# Designing a nanobody against Sigma-70, region 4

The target, Sigma-70, region 4: MDKKTLKQYISLKREQEMIEKKLDRLEEREDDVPVIYGKVKGSAPEFPYIETHMMVAMDEPKKMDHIIRQRMINERRKDQVNDLLIEIEEFIADIPDSSHRQIFEMVFLNGKTQQEAGERAGYSKGRISQIIGQYVKD

The starting nanobody, numbered sequentially along its chain: QVQLVESGGGLVQAGDSLRLSCAASGRTFSIYNMGWFRQAPGKERERVASIGWRGRRTDYADSVKGRFTISRDNAKRTLYLQMNTLKPEDTAVYYCAAALGYDPEYWGQGTQVTVSS

This is the structural model for those sequences.
């Protein structure tokens, strides 16, 4: 695990929240695409189709294609962000020393400075830096 | 290209419950709207329930409202149909379907549900 990746945790959590809101807006935009009734097969002629399709015919394929494309892009990014968040969380959870694990949680998951973590844990900032250096590469 | 496989069908008595599952393989499951359809002998295939790709929006045929519950688990790539208080009229082959839009594009092979009185 590199230090650059660990430092991104809070930014990735914020990005996760932004992606969820964007996905919700995409779902809401699907509601703006009129539902075409009468598409279900029947033994009778497709009478409902005539009135409904006249109301919505001209732009539906292009608008729906754009929504689907944005859905795909954002779902892919969501998966990437979730994978990175899990990787960071598992790396920290696998630290065997309890006090070292708590230092990583304070600094990387909770956004405390190394000085703030030192004040809480009873270590100097320099000692915090040495402890972090035992587990990560630059 | 999504491949869909239904399971959980069988022979049960009226009033019993069954849970159908639909396992998806292939492309990202979480981008598809999903639904359950059924077809009884001599009848047209009908929509039973549908669920949006976010898992929040559901819709049910009037004949199953209050008895059936559609759900999905995107992490497990699985669609579910909980069928409670089964009636002989529910006897049909049940199909899982997936669509990027509103028209089903991918179908499973179907699973038989038979409800005896």
């Amino acid at each position: 695990m590199d230090k650059k990746t660990l430092k991104q945790y809070i930014s990735l959590k914020r990005e996760q929240e932004m992606i969820e809101k964007k996905l919700d807006r995409l779902e809401e935009r699907e509601d703006d695409v009129p539902v075409i009734y009468g598409k279900v097969k029947g033994s009778a002629p497709e009478f409902p189709y005539i009135e409904t399709h006249m109301m919505v015919a001209m732009d539906e394929p292009k608008k729906m294609d754009h929504i689907i494309r944005q859905r795909m892009i954002n779902e892919r990014r969501k998966d990437q962000v979730n994978d990175l968040l899990i990787e960071i969380e598992e790396f920290i959870a696998d630290i065997p020393d309890s006090s070292h694990r708590q230092i990583f949680e304070m600094v990387f998951l909770n956004g405390k400075t190394q000085q703030e973590a030192g004040e809480r844990a009873g270590y100097s900032k320099g000692r915090i830096s040495q402890i972090i250096g035992q587990y990560v590469k630059d | 290209q999504v491949q869909l496989v239904e399971s959980g069908g069988g022979l049960v008595q009226a009033g019993d419950s069954l849970r159908l599952s639909c396992a998806a393989s292939g492309r990202t499951f979480s981008i598809y709207n999903m639904g359950w359809f059924r077809q009884a002998p001599g009848k047209e295939r009908e929509r039973v329930a549908s669920i949006g790709w976010r898992g929040r929006r559901t819709d049910y045929a009037d004949s199953v409202k209050g008895r059936f519950t559609i759900s999905r688990d995107n992490a497990k790539r699985t669609l579910y149909l909980q069928m409670n208080t089964l009636k002989p009229e529910d006897t049909a082959v049940y199909y899982c379907a997936a669509a990027l839009g509103y028209d089903p594009e991918y179908w499973g092979q179907g699973t038989q549900v038979t409800v005896s009185s």

Every structure and outcome here is a computed prediction, with no measured affinity behind it.

## 1. How do Ile31Pro and Leu100Gln fare?

The binder's Ile31, in CDR1, rests against target Arg71, Met72 and Glu75. Its Leu100, in CDR3, touches target Ile68 and Met72, and both hydrogen-bond to Arg71 through their backbones.

Prediction: The design is inferior to its parent by the score. Both backbone bonds survive, but Pro31 no longer packs against Arg71 and Gln100 loses Ile68. Reduced hydrophobic contact is a plausible cause, though either mutation could be responsible.

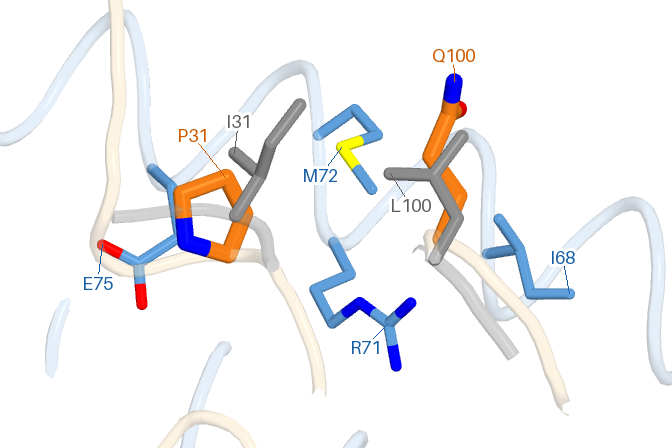
Ile31Pro and Leu100Gln near target Ile68, Arg71, Met72 and Glu75, with old side chains gray, new ones orange and target residues blue. Throughout, dashed lines are the polar contacts of just the one model drawn; the description keeps to bonds found in a majority of the models.

## 2. What happens with Asn33Trp and Trp53Glu?

Asn33, in CDR1, only grazes target Glu30. Trp53, in CDR2, lies against target Leu23, Leu26, Glu27, Glu30, Arg71 and Glu75, and hydrogen-bonds to Glu30.

Prediction: By the score, this pair is inferior. The binder shifts, with Trp33 bonding to Glu30 and Glu53 forming a salt bridge to Arg71. However, Glu53 leaves both leucines and brings negative charge close to Glu27 and Glu30, which may outweigh those gains.

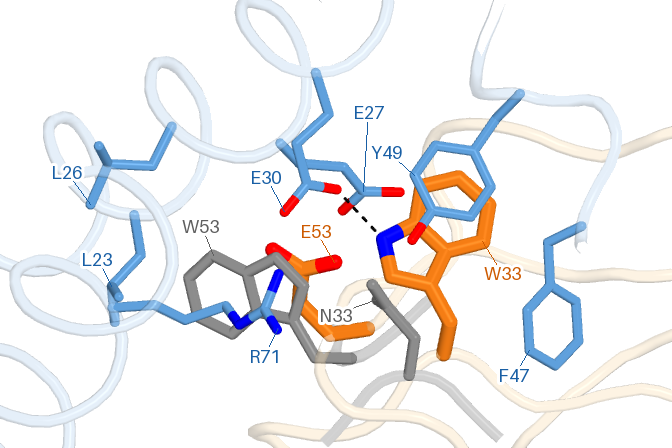
Trp53Glu and Asn33Trp beside target Leu23, Leu26, Glu27, Glu30 and Arg71.

## 3. What does Gly52Lys do?

Gly52, in CDR2, has no side chain and makes no lasting contact with the target.

Prediction: The mutant is superior by the score and becomes the parent. Lys52 lies along target Glu27, forms a salt bridge with Glu30 and hydrogen-bonds to the backbone of Val33. A long, positive side chain seems well suited to this acidic spot, where a target helix gives way to a loop.

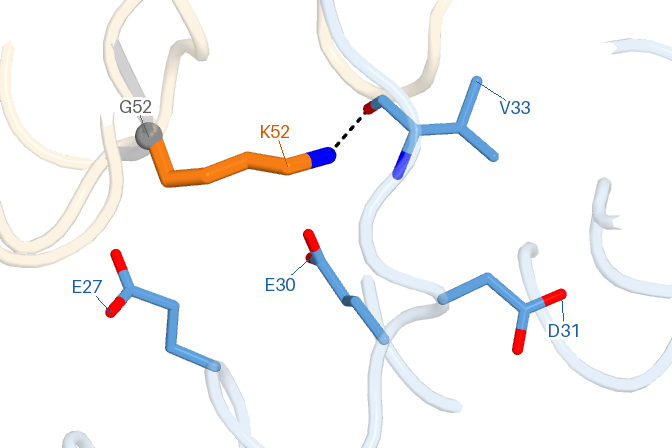
Gly52Lys with target Glu27, Glu30, Asp31 and Val33, the old binder overlaid on the new pose.

## 4. What comes of Ala99Val and Leu100Tyr?

Both mutations enlarge CDR3 residues. Ala99 brushes target Val35, while Leu100 meets target Ile68, Met72 and Arg71.

Prediction: This design is far inferior by the score. Val99 finds no steady partner, and Tyr100 keeps Ile68 and Met72 but loses the backbone bond to Arg71. The added bulk may explain why the binder moves and sheds contacts with target Val33 and Pro34.

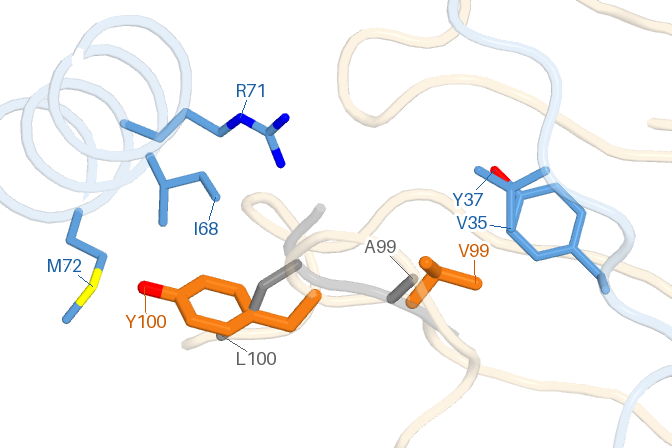
Leu100Tyr and Ala99Val near target Val35, Tyr37, Ile68, Arg71 and Met72.

## 5. How do Arg56Ser and Tyr102Leu compare?

Arg56, in CDR2, forms a salt bridge with target Asp24. In this parent, Tyr102 of CDR3 sits against target Val33, Ile36 and Met58, with a backbone-to-backbone hydrogen bond to Ile36.

Prediction: The result is inferior by the score. In a shifted pose, Ser56 hydrogen-bonds to target Glu27 and Leu102 only skims Ile36. The lost charge pair and the lost aromatic packing could both contribute.

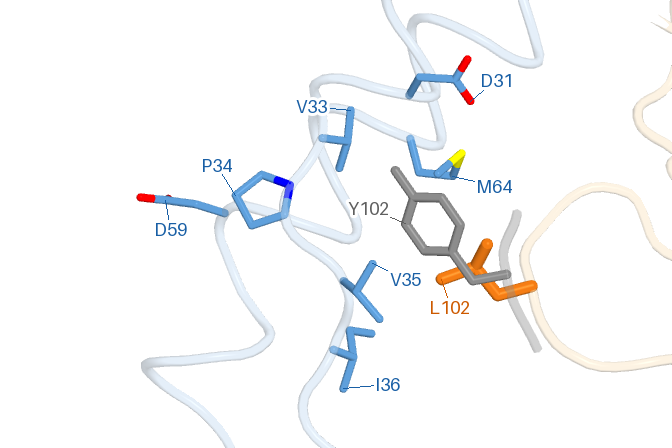
Tyr102Leu beside target Val33, Pro34, Val35 and Ile36.

## 6. What about Ser50Asp and Tyr102Glu?

Ser50, in CDR2, touches target Pro34 and Val35. Tyr102 holds the same loop at Val33 and Ile36.

Prediction: The two mutations give a design that is inferior by the score. Asp50 has no stable contact, and Glu102 hardly reaches target Val35 and Tyr37. This largely nonpolar stretch probably offers carboxylates little to replace the water they would give up.

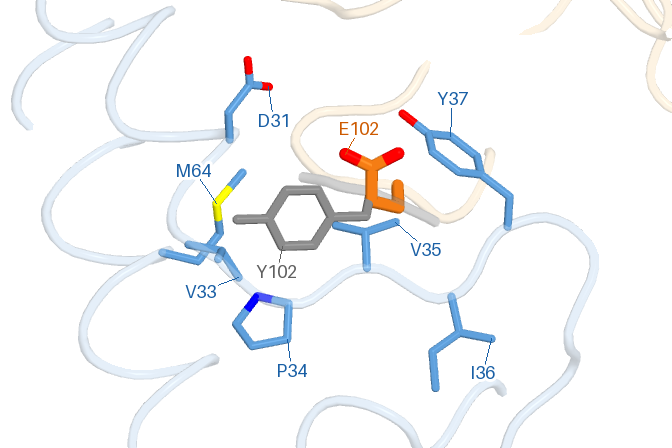
Tyr102Glu alongside target Val33, Pro34, Val35, Ile36 and Tyr37.

## 7. What is the effect of Tyr102Val?

This single mutation puts a short, branched side chain in place of the binder ring that meets target Val33, Ile36 and Met58.

Prediction: Valine is inferior by the score. It makes no consistent contact, and the binder's Lys52 and Arg57 lose bonds to the target backbone at Val33 and Glu27, respectively. Hydrophobicity alone appears insufficient here without the tyrosine's reach.

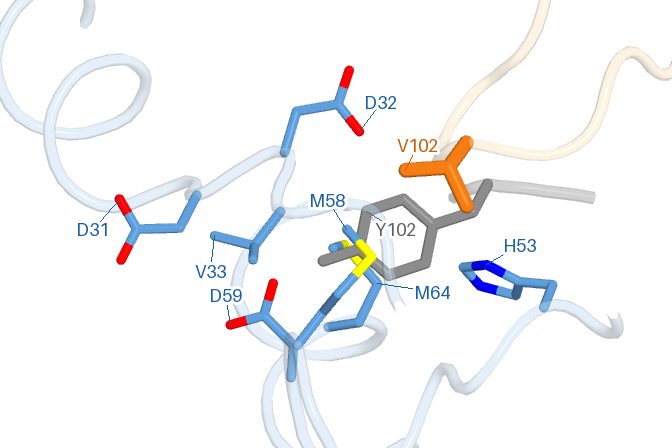
Tyr102Val with target Asp31, Asp32, Val33, Met58 and Met64.

## 8. Where do Ser30Tyr and Lys52Phe lead?

Ser30, in CDR1, hydrogen-bonds to target Glu75. Lys52 engages target Glu27, Glu30 and the Val33 backbone.

Prediction: By the score, the design is far inferior. The pose changes, leaving Tyr30 against Glu75 and Phe52 against Glu27 and Glu30, without the original polar bonds. Losing the lysine's charge is a likely factor, although the two mutations are not separated.

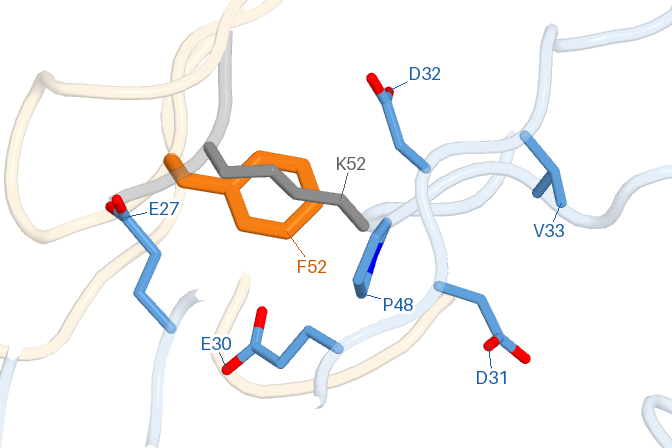
Lys52Phe near target Glu27, Glu30, Asp31, Asp32 and Val33.

## 9. How does the binder respond to Ser50Leu and Leu100Phe?

Ser50 sits against target Pro34 and Val35, while Leu100 packs against target Ile68 and Met72 and bonds to Arg71.

Prediction: The pair is far inferior to the parent by the score. Leu50 makes only glancing contact with Val35, and Phe100 keeps Ile68 and Arg71 but loses Met72. The binder's Lys52 and Arg57 also lose bonds to the target backbone, suggesting that the larger side chains disturb the wider fit.

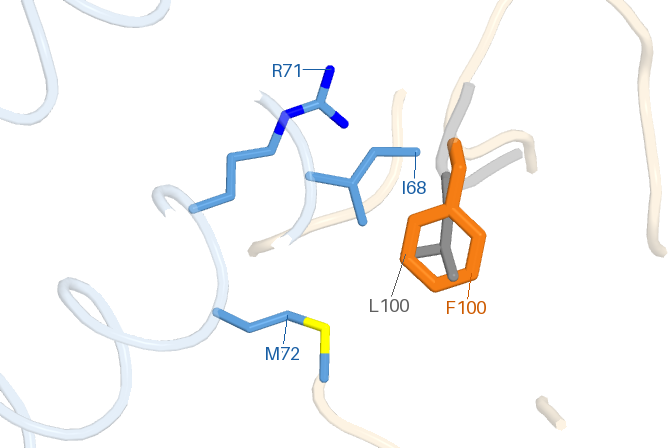
Leu100Phe beside target Ile68, Arg71 and Met72.

## 10. What follows from Tyr102Gly?

This mutation removes the entire binder side chain that lies against target Val33, Ile36 and Met58.

Prediction: Glycine is inferior by the score. It stays only loosely near target Val35, Ile36 and Tyr37, and the backbone bond to Ile36 disappears. As with valine, Lys52 and Arg57 lose hydrogen bonds, so the ring may help hold the target loop where CDR2 can engage it.

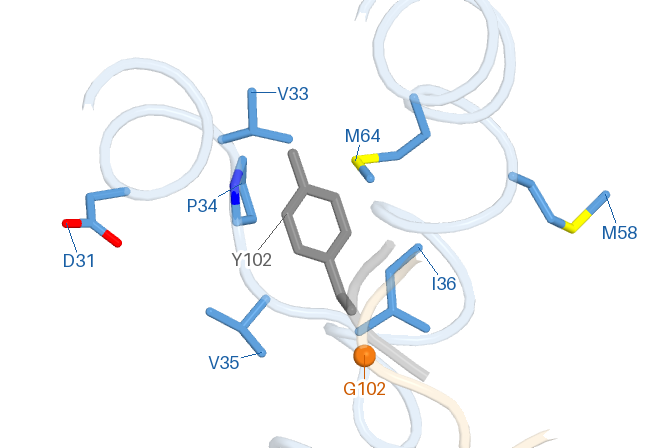
Tyr102Gly with target Val33, Pro34, Val35, Ile36 and Met58.

## 11. What does Ile31Gln change?

The binder's Ile31 packs against target Arg71, Met72 and Glu75, and its backbone bonds to Arg71.

Prediction: The mutant is inferior by the score. Like proline earlier, Gln31 keeps the backbone bond and touches Met72 and Glu75, but stops packing against Arg71. Isoleucine's branched hydrocarbon probably fits better along the nonpolar part of that arginine.

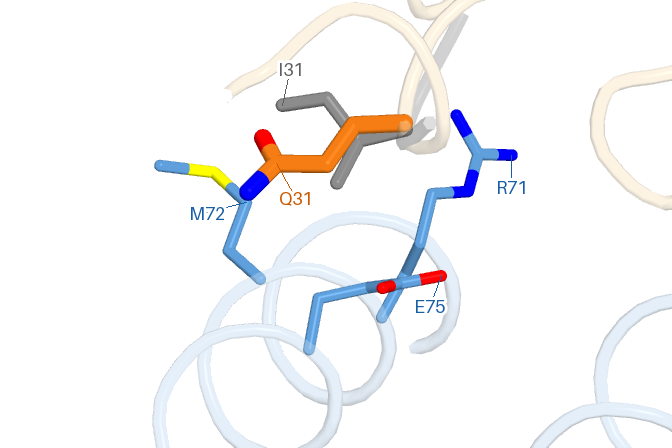
Ile31Gln near target Arg71, Met72 and Glu75.

## 12. How does Arg54Tyr fare?

Arg54, in CDR2, forms salt bridges with target Glu20 and Asp24 and touches Leu23 and Glu27. It also lies near the like charge of target Lys78.

Prediction: Tyrosine is far inferior by the score, and the binder can no longer be placed reliably. The two salt bridges apparently matter more than any repulsion from Lys78.

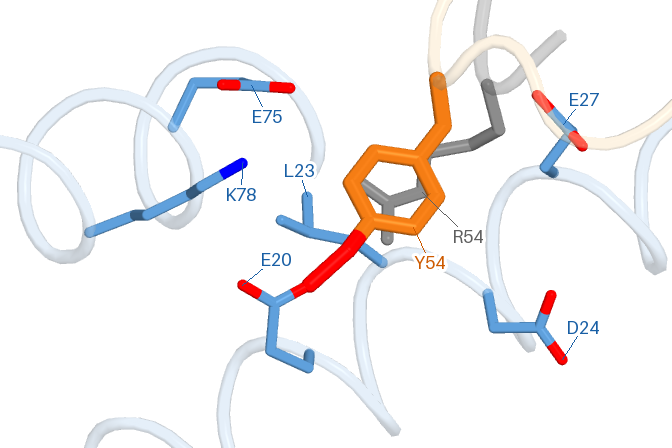
Arg54Tyr among target Glu20, Leu23, Asp24, Glu27 and Lys78.

## 13. What happens with Leu100Asp?

Aspartate is similar in shape to the binder's Leu100, which rests on target Ile68 and Met72 and bonds through its backbone to Arg71.

Prediction: This design is far inferior by the score. No dependable binding arrangement emerges. Pressing a charge against two hydrophobic residues is probably too costly, even with Arg71 nearby.

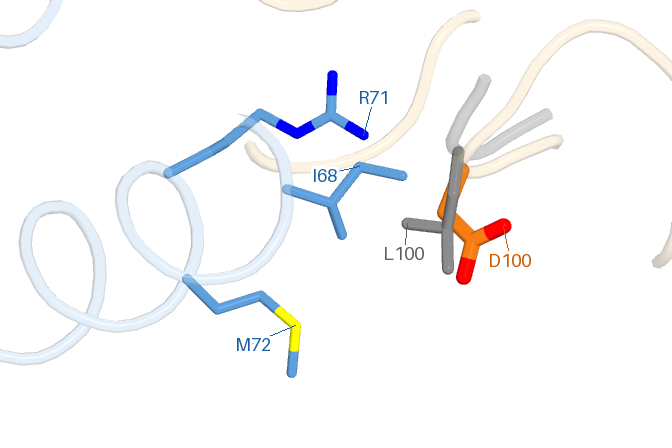
Leu100Asp beside target Ile68, Arg71 and Met72.

## 14. What do Trp53Phe and Arg56Lys do?

In this parent, Trp53 contacts target Leu23, Leu26, Glu27 and Arg71 and hydrogen-bonds to Glu30. Arg56 pairs with target Asp24.

Prediction: The design is superior by the score, and both mutations carry forward into the new parent. Phe53 keeps the packing and trades the Glu30 hydrogen bond for close contact. Lys56 keeps the salt bridge and adds a backbone bond to Glu27.

The binder's Asn33 now bonds to target Glu30 and Lys52 to the backbone of target Asp31, although Leu100 loses target Met72. The smaller ring may let neighboring residues settle closer, but neither mutation is tested alone.

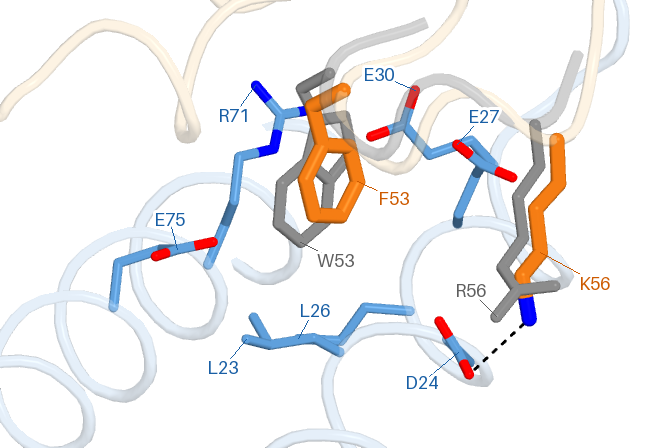
Trp53Phe and Arg56Lys with target Leu23, Asp24, Leu26, Glu27, Glu30 and Arg71.

## 15. What comes of Phe53Gly and Arg54His?

These CDR2 neighbors share target Leu23 and Glu27. Phe53 also covers Leu26, Glu30 and Arg71, while Arg54 pairs with Glu20 and Asp24.

Prediction: By the score, the pair is far inferior, and the binder's position becomes uncertain. Glycine removes the ring, and histidine is shorter than arginine and mostly neutral. Either loss might be enough.

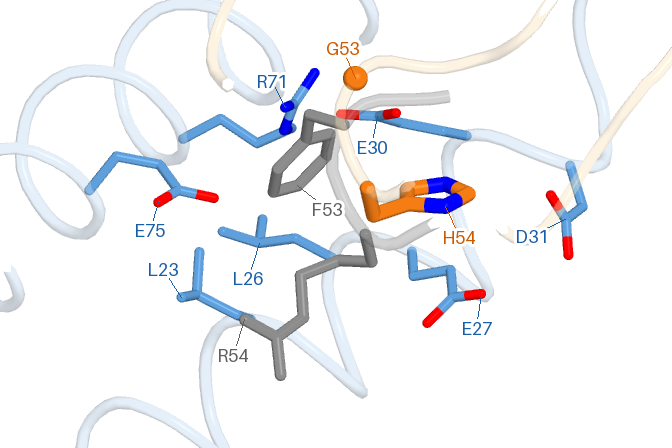
Arg54His and Phe53Gly near target Leu23, Leu26, Glu27, Glu30 and Arg71.

## 16. How do Lys52Gly and Arg57Leu compare?

Lys52 pairs with target Glu30 and bonds to the backbone at Asp31 and Val33. Arg57, also in CDR2, pairs with target Asp32 and bonds to the backbone at Glu27, Glu30 and Asp31.

Prediction: The result is far inferior by the score. The binder shifts, with Gly52 scarcely meeting Glu27 and Leu57 engaging only that residue. Removing two positive groups probably dismantles the network around this acidic stretch.

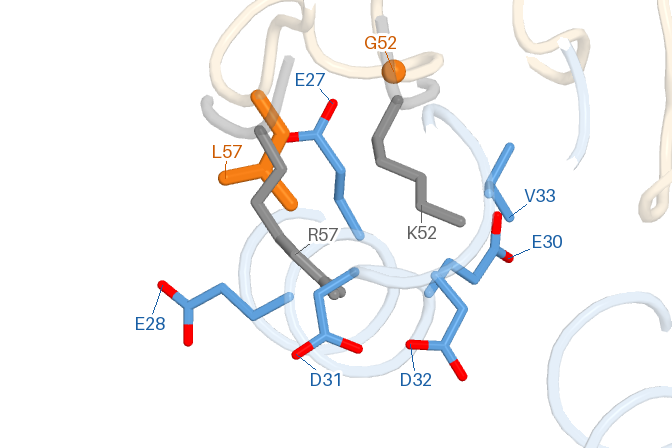
Arg57Leu and Lys52Gly beside target Glu27, Glu30, Asp31, Asp32 and Val33.

## 17. What about Arg54Asp and Gly101Ser?

Arg54 bridges to target Glu20 and Asp24, while Gly101, in CDR3, lightly brushes target Met64 and Ile68.

Prediction: This combination is far inferior by the score. The modelled complex is too uncertain to assign contacts. An aspartate facing two acids is the likelier culprit, since Arg54Tyr alone also unsettles the complex, but Ser101 may contribute.

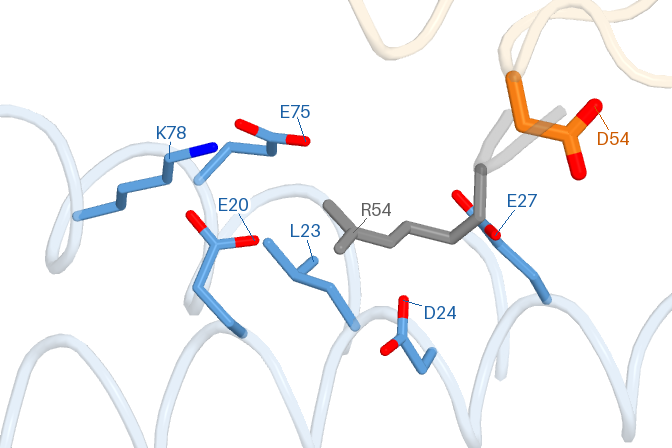
Arg54Asp among target Glu20, Leu23, Asp24, Glu27 and Lys78.

## 18. What is the effect of Phe53Arg?

The binder's Phe53 sits among target Leu23, Leu26, Glu27, Glu30 and Arg71, a mix of nonpolar and charged residues.

Prediction: Arginine is far inferior by the score, with no trustworthy pose. Despite the nearby glutamates, this site seems to need a hydrophobic ring against its leucines, and target Arg71 may repel the added charge.

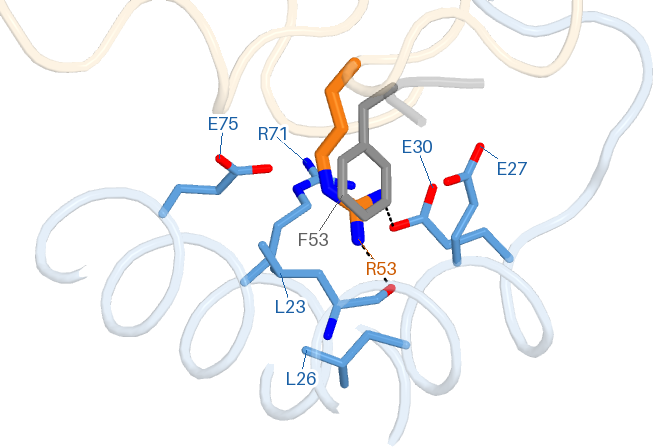
Phe53Arg with target Leu23, Leu26, Glu27, Glu30, Arg71 and Glu75.

## What this target wants from a binder

The best overall is design 14, which carries Gly52Lys, Trp53Phe and Arg56Lys. It is far superior to the starting nanobody by the score, and its interface is predicted with confidence.

Its sequence: QVQLVESGGGLVQAGDSLRLSCAASGRTFSIYNMGWFRQAPGKERERVASIKFRGKRTDYADSVKGRFTISRDNAKRTLYLQMNTLKPEDTAVYYCAAALGYDPEYWGQGTQVTVSS

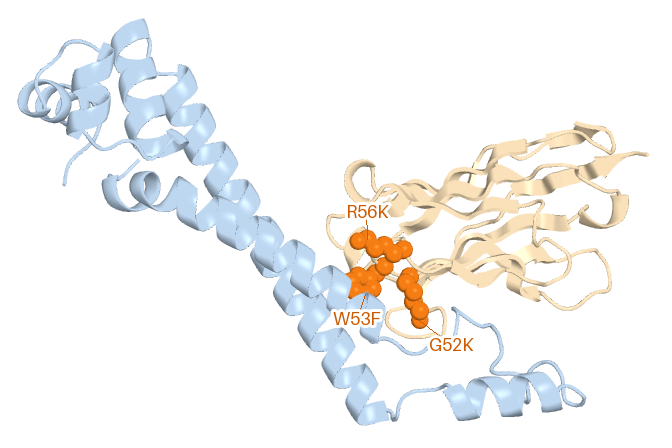
The whole final complex, with the target pale blue, the binder pale orange and side chains that differ from the start as orange spheres.

The predictions favor a positively charged CDR2 with long side chains. The binder's Arg54 pairs with target Glu20 and Asp24, Lys52 with Glu30, Lys56 with Asp24 and Arg57 with Asp32. The evidence is clearest at 52 and 54, where single mutations isolate the effect. Between them, position 53 favors an aromatic ring against target Leu23 and Leu26.

Elsewhere, the predictions favor well-fitted nonpolar contacts: binder Ile31 against target Arg71 and Met72, Leu100 against Ile68, and Tyr102 against Val33, Ile36 and Met58. The small Ser50 and Ala99 sit by target Val35, and the binder's framework residues Phe37, Arg45, Arg47 and Trp107 cover target Pro34 through Tyr37.

The predictions argue against removing the CDR2 charges, putting a charge at 53 or 100, or shrinking Tyr102. Extra bulk at 50, 99 or 100 also looks unfavorable, though that evidence comes only from paired mutations.